Client: The target is a Streptomyces DUF4253 domain-containing protein: MGSSRAYPVYRTDDLAEAYRRARLLCGRMRPLEPEMWLCARTESVAEARGMAALLPAGMFDPSDYWAAADTWYLGAELPRDDRELAAALPLTVDAYAAPGPVEQAFLRALRGGAATMLWRGAWPDVPGIPSSSADPTNQRVELDLNEAHPDGRHTVYVHFVTADDAGAAHLAAFVGGTVLGPVQVGR

The starting binder is a nanobody: QVQLVESGGGLVQPGGSLRLSCAASGFPFSRYSMYWVRQPPGKGLEWVSGIEKPFGFIIYADSVEGRFTIIRDNDKKMVYLQMTSLKTEDTAVYYCAKGRYFGGEEYINYEGQGTQVTVSS

Predicted starting complex, target first:
Amino acid sequence: MGSSRAYPVYRTDDLAEAYRRARLLCGRMRPLEPEMWLCARTESVAEARGMAALLPAGMFDPSDYWAAADTWYLGAELPRDDRELAAALPLTVDAYAAPGPVEQAFLRALRGGAATMLWRGAWPDVPGIPSSSADPTNQRVELDLNEAHPDGRHTVYVHFVTADDAGAAHLAAFVGGTVLGPVQVGR
Amino acid sequence: QVQLVESGGGLVQPGGSLRLSCAASGFPFSRYSMYWVRQPPGKGLEWVSGIEKPFGFIIYADSVEGRFTIIRDNDKKMVYLQMTSLKTEDTAVYYCAKGRYFGGEEYINYEGQGTQVTVSS
């Protein structure tokens, strides 16, 4: 249940290509604080410890929230006993981060698992496309790693405050893609 | 231990106003999305409003947009729901919920007992 207008603009089973296209789109935005948010599902002790080493201030909590779970950890505070940690899995980690080296490290720490990376920004004025609204809160690039498409494909989305078919088509063309489906409200 | 304690419900006439409060404790409050959900008499849970944590986007169900305002106070670990122009169909038990955004999905649990809002002449 999101609150933006999201357009899928590029999809591939090649994680490096998906990431490269997302970063090209980020180059078209004026970045806004907080600049980046990321999260990943971790399903093994090795995955969780790798993410915790990368994100010691990241927030880990149970991935399945159907029952009221009241366990959480900062990455620096994960159980040191592997059996104890294994009993808490799967855990989802999230963190804010500055764009840059953390992105590649995050991708390397994933072992084919599901993840999301968001880069917040404001889309520029382009000819024939109206200015961004005064509230750019929901403008962002999203890299959806295997989460929404169980066939192992990664999707890049562009988010606008309101639906903008022409803006989406423009940005899709910019990264060598096309708008791949209908706008998703509340993503 | 996670706790969400709702308060501020009551009986009000149509067109009236109420402000619901949710006191949160036992978790890193500022790190989570916060939501209001409600259960009308004899019906299932229905989503009302939320503040999504990644970038703070505020969302409302269509039926309450323009009448309800969600407010988050990280310093006091409080979430509020300011309700105005209340209608009889707003009658429900209102629950505060914490949640998480992941891959276009919301993951919500319910920790409180809720607070009753009754809108009746």

Consultant: All structures and binding effects here are computed rather than measured, and may be mistaken.

Client: Numbering sequentially along each chain, binder P54 rests against target W37 and L118, and its backbone hydrogen-bonds to target Y96. P54L would impair recognition. True?

Consultant: True, predicted recognition suffers, and no reliable pose emerges. Proline's rigid ring may hold this loop in shape. The starting design remains the template.

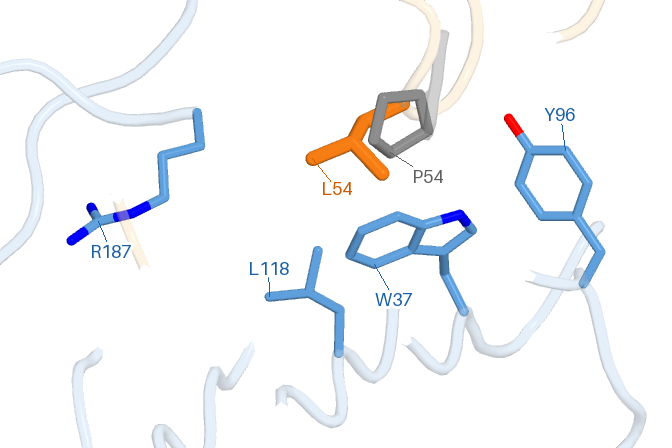
P54L near target W37, Y96 and L118, with the old side chain gray, the new orange and target residues blue. Each close-up shows one of several predicted models, with close polar atoms joined by dashes; a bond that most other predictions lack is treated as absent in the text.

Client: Binder R31 contacts target A57, M59 and D94, K53 hydrogen-bonds to target Y96, and N109 grazes target Y65. With R31F/K53R/N109R, does the binder become less sticky?

Consultant: No, it is predicted to be stickier, and becomes the template. F31 keeps the contact with target M59, R53 forms a salt bridge with target D94, and R109 lies against target Y65 and W66 while hydrogen-bonding to nearby backbone. Both arginines plausibly help, though this mutant cannot apportion credit.

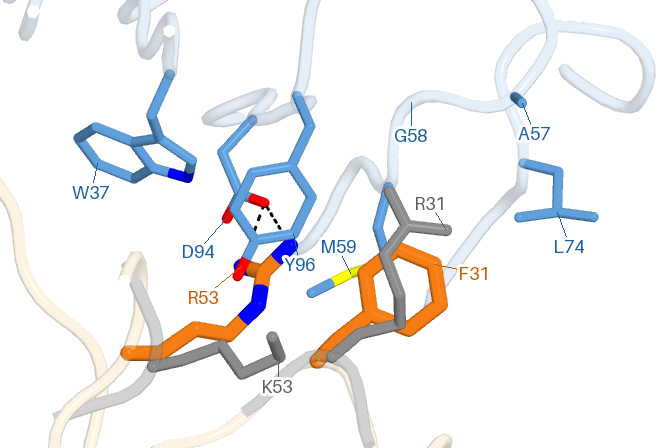
R31F/K53R near target M59, D94 and Y96.

Client: Binder F57 touches target S3, T137 and N138, while G104 skims target G186 and R187. Does F57I/G104D strengthen binding?

Consultant: No, predicted binding gets far weaker. I57 loses target S3, D104 gains little, and binder Y101 loses target W37 and E142. Removing either the aromatic ring or glycine's flexibility could be responsible.

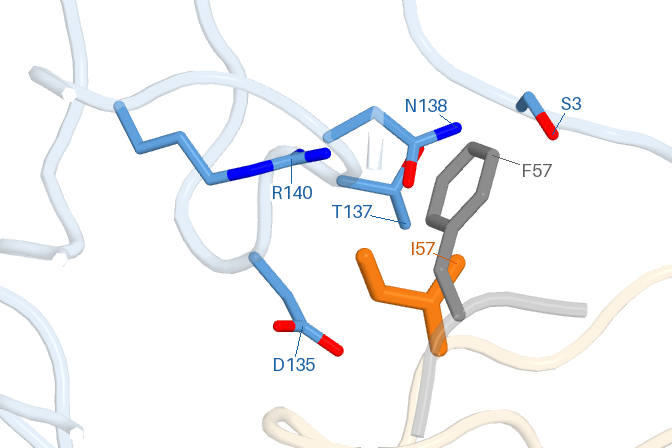
F57I near target S3, T137 and N138.

Client: Binder F55 sits among target W37, L118 and R120, and R100 forms salt bridges with target D61 and D94. Does F55Y/R100Q weaken binding?

Consultant: Yes, severely in the prediction, leaving no dependable pose. Neutral glutamine cannot replace those salt bridges, although tyrosine's added hydroxyl may also interfere.

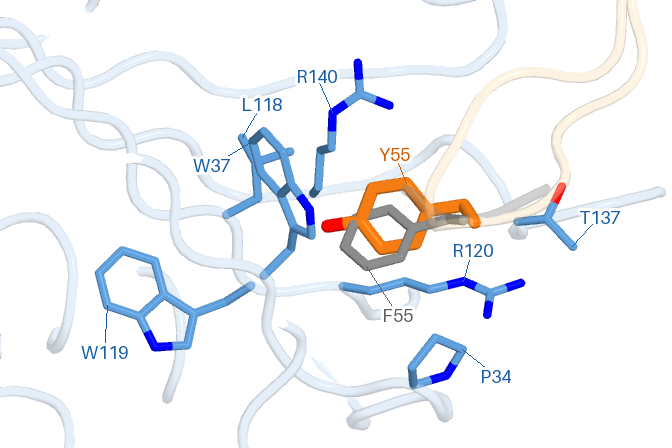
F55Y laid onto the template's pose, near target W37, L118 and R120.

Client: Binder R109 touches target Y65 and W66 and hydrogen-bonds to the backbone there. R109V would impair recognition. True?

Consultant: True, modelled recognition is impaired. Valine finds no lasting contact, and binder K98 loses its hydrogen bond to target Y65. Arginine's reach and hydrogen-bond donors appear useful here.

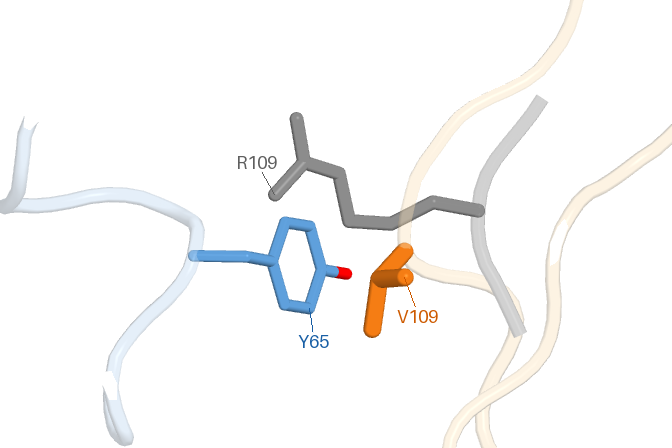
R109V near target Y65, with the old binder laid onto the new pose.

Client: Binder G99 only brushes target Y65. Does G99W make the binder less sticky?

Consultant: Yes, it is predicted to be far less sticky, with no trustworthy pose. There may be no room for a bulky ring, or the loop may need glycine's backbone freedom.

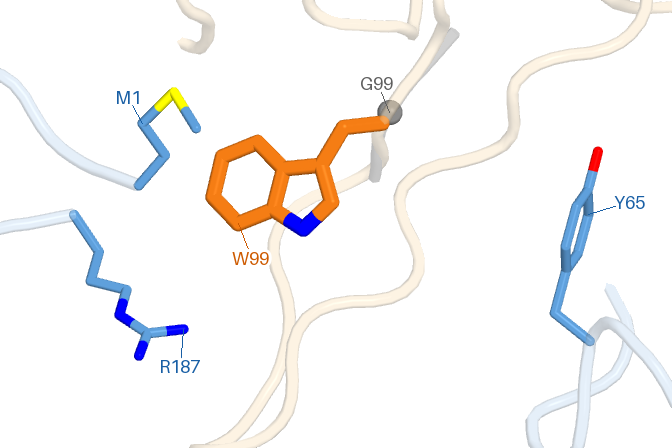
G99W near target M1, Y65 and R187.

Client: Binder F27 lightly touches target W72. Does F27H strengthen binding?

Consultant: No, computed binding gets weaker. Histidine sits more snugly against target W72, but binder Y32 loses target M59 and D61. Phenylalanine may support the loop that positions Y32.

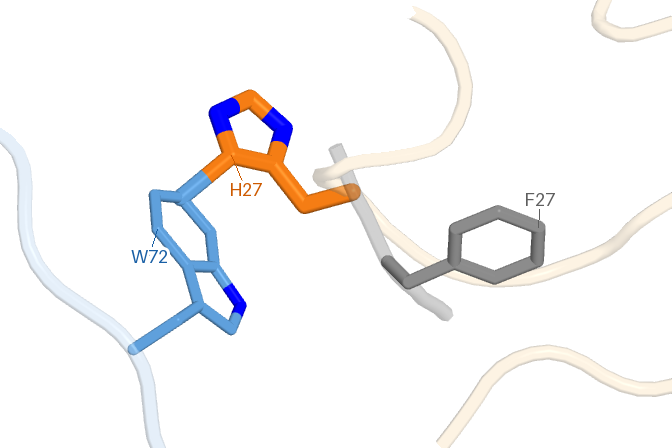
F27H beside target W72.

Client: Binder F31 touches target M59, R53 pairs with target D94, and Y107 lies against target Y65 and W66. Does F31R/R53K/Y107P weaken binding?

Consultant: Yes, the predicted loss is large. R31 regains a hydrogen bond to target A57, but K53 lacks the salt bridge and P107 merely grazes target Y65. Those losses probably matter, and proline may also distort its loop.

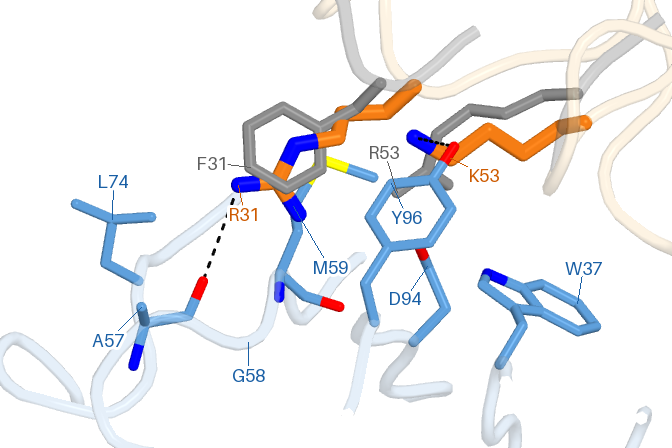
F31R/R53K near target A57, M59, D94 and Y96.

Client: Binder G103 skims target T116 and R187, while Y107 rests on target Y65 and W66. G103Y/Y107E would impair recognition. True?

Consultant: Not true; predicted recognition stays about steady, and the template is unchanged. Y103 settles against target A114, A115 and D144, while E107 loses target W66. A gain and a loss may cancel.

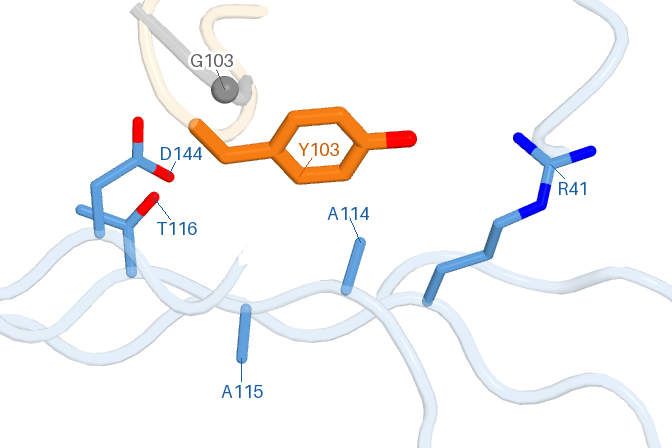
G103Y near target A114, A115, T116 and D144.

Client: Binder F55 nestles among target W37, L118 and R120, whereas E106 has no stable partner. With F55W/E106Y, is the binder less sticky?

Consultant: No, this mutant is predicted to be stickier and becomes the template. W55 keeps those neighbours and adds target M36, though other contacts lapse. Y106 lies against target G186 and R187, hydrogen-bonding to their backbone. Either the broader ring or the new foothold could explain the gain.

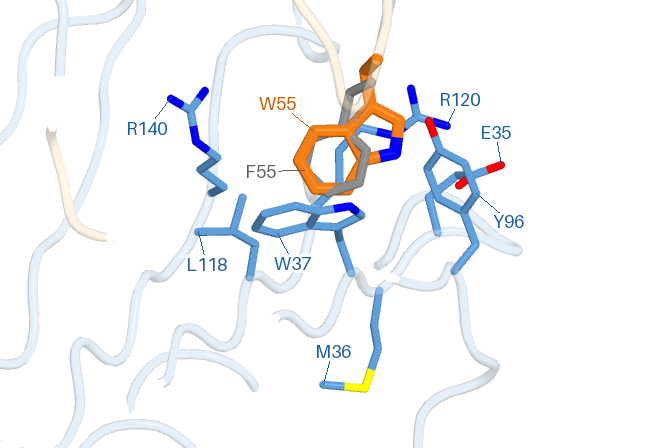
F55W near target M36, W37, L118 and R120.

Client: Binder G99 now hydrogen-bonds through its backbone to target Y65, G103 grazes target T116, D144 and R187, and Y107 touches target Y65 and W66. Does G99V/G103S/Y107V strengthen binding?

Consultant: No, modelled binding gets weaker. Both valines lose target Y65, and serine only brushes target D144. A looser hold on that tyrosine is a plausible cause.

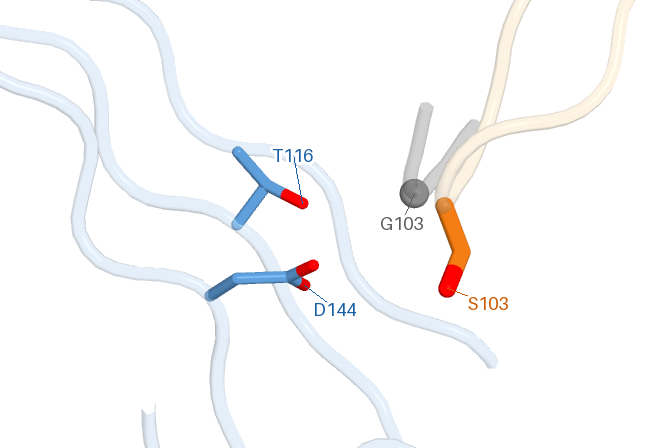
G103S near target T116 and D144.

Client: Binder Y106 hydrogen-bonds to target G186 and R187, while R109 bonds to target Y65 and A67 and now pairs with target D70. Does Y106F/R109D weaken binding?

Consultant: Yes, predicted binding falls sharply, with no convincing pose. Both replacements remove hydrogen-bond donors, and aspartate may repel target D70.

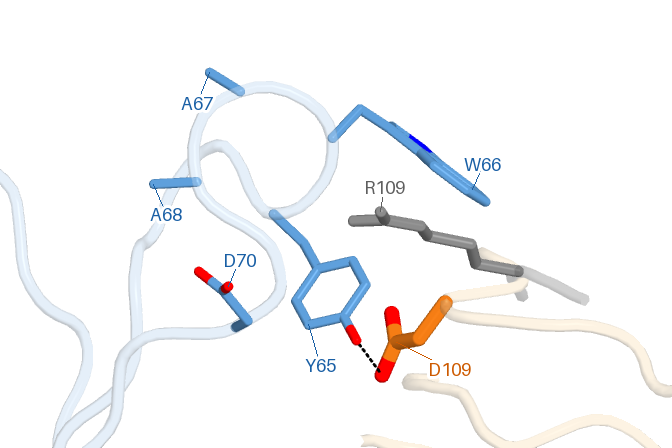
R109D near target Y65, A67 and D70.

Client: Binder P28 touches target M59 and W72, Y32 hydrogen-bonds to target D61, and R100 forms a salt bridge with that same aspartate. P28I/Y32N/R100H would impair recognition. True?

Consultant: True, computed recognition declines, and the pose shifts. I28 keeps target W72, N32 scarcely reaches target D61, and H100 hydrogen-bonds to target T92. The shorter side chains at 32 and 100 seem poorly suited to holding the aspartate.

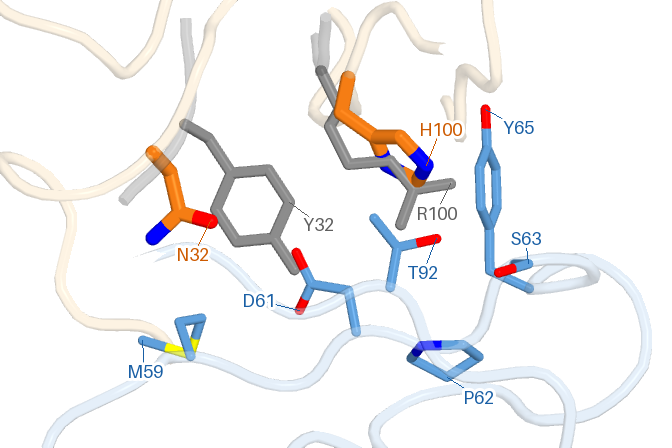
Y32N/R100H near target M59, D61, Y65 and T92.

Client: Binder G103 has only glancing contact with target T116, D144 and R187. Does G103V leave the binder less sticky?

Consultant: No, it is expected to be stickier, and this becomes the template. Valine fits against target A114, A115, D144 and E147, probably filling space that glycine leaves empty. Tyrosine reaches this patch too, so its benefit may be masked by Y107E in the earlier mutant.

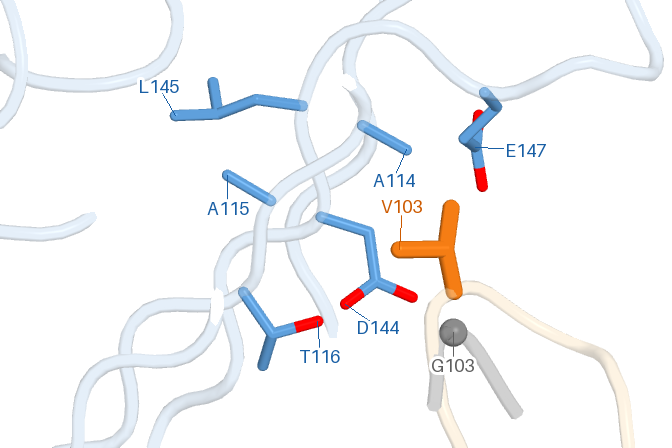
G103V near target A114, A115, D144 and E147.

Client: In this template, binder G99 just grazes target Y65. Does G99T strengthen binding?

Consultant: No, predicted binding gets far weaker. Threonine also just grazes that tyrosine, but the pose shifts. Its direct contacts don't explain the loss; given the tryptophan and valine mutants, the loop probably depends on glycine.

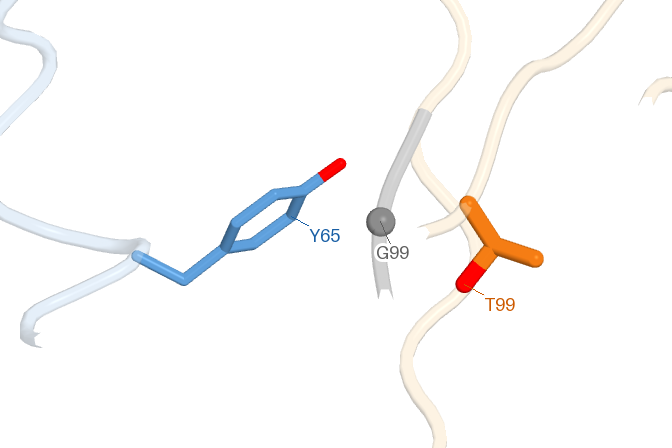
G99T beside target Y65.

Client: Binder F31 rests on target M59. Does F31W weaken binding?

Consultant: Yes, it is predicted to. Tryptophan also reaches target W72 and L74, but binder Y32 loses packing against target D61, and binder R53 loses its backbone hydrogen bond to target Y96. The larger ring may nudge more valuable contacts out of place.

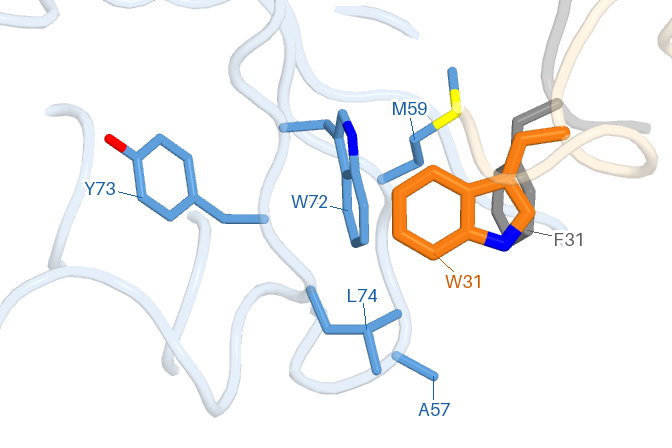
F31W near target M59, W72 and L74.

Client: Which design comes out best?

Consultant: The one carrying R31F/K53R/F55W/G103V/E106Y/N109R, predicted to bind far better than the start: QVQLVESGGGLVQPGGSLRLSCAASGFPFSFYSMYWVRQPPGKGLEWVSGIERPWGFIIYADSVEGRFTIIRDNDKKMVYLQMTSLKTEDTAVYYCAKGRYFVGEYYIRYEGQGTQVTVSS

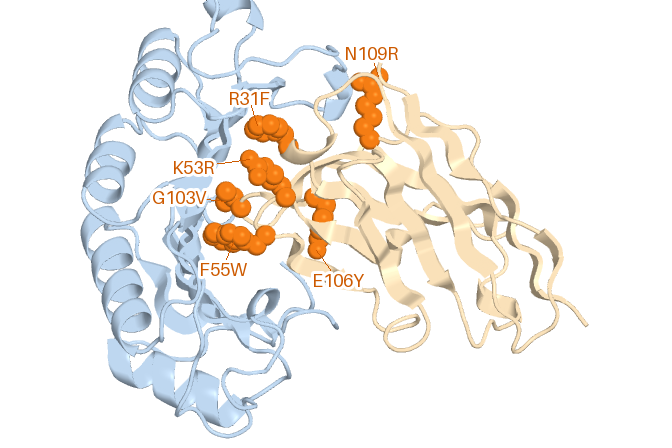
The final complex, with the target pale blue, the binder pale orange and changed side chains as orange spheres.

Client: What does this target want from a binder?

Consultant: The predictions favor arginines at binder 53 and 100 facing the target's acidic D61 and D94 patch, supported by binder Y32. They also favor arginine at 109, reaching the target backbone around Y65.

For packing, they favor binder P54, W55 and F57 across target W37, L118 and R120, phenylalanine at 31 against target M59, and binder F102 and V103 around target A114 and A115. W55 and Y106 arrive together, so neither has separate support, and Y106 is not among the final design's main contacts.

They argue against replacing binder G99 or P54, putting histidine at 27, enlarging F31 or shortening the arginines. Extra local contact can accompany weaker predicted binding when contacts elsewhere give way.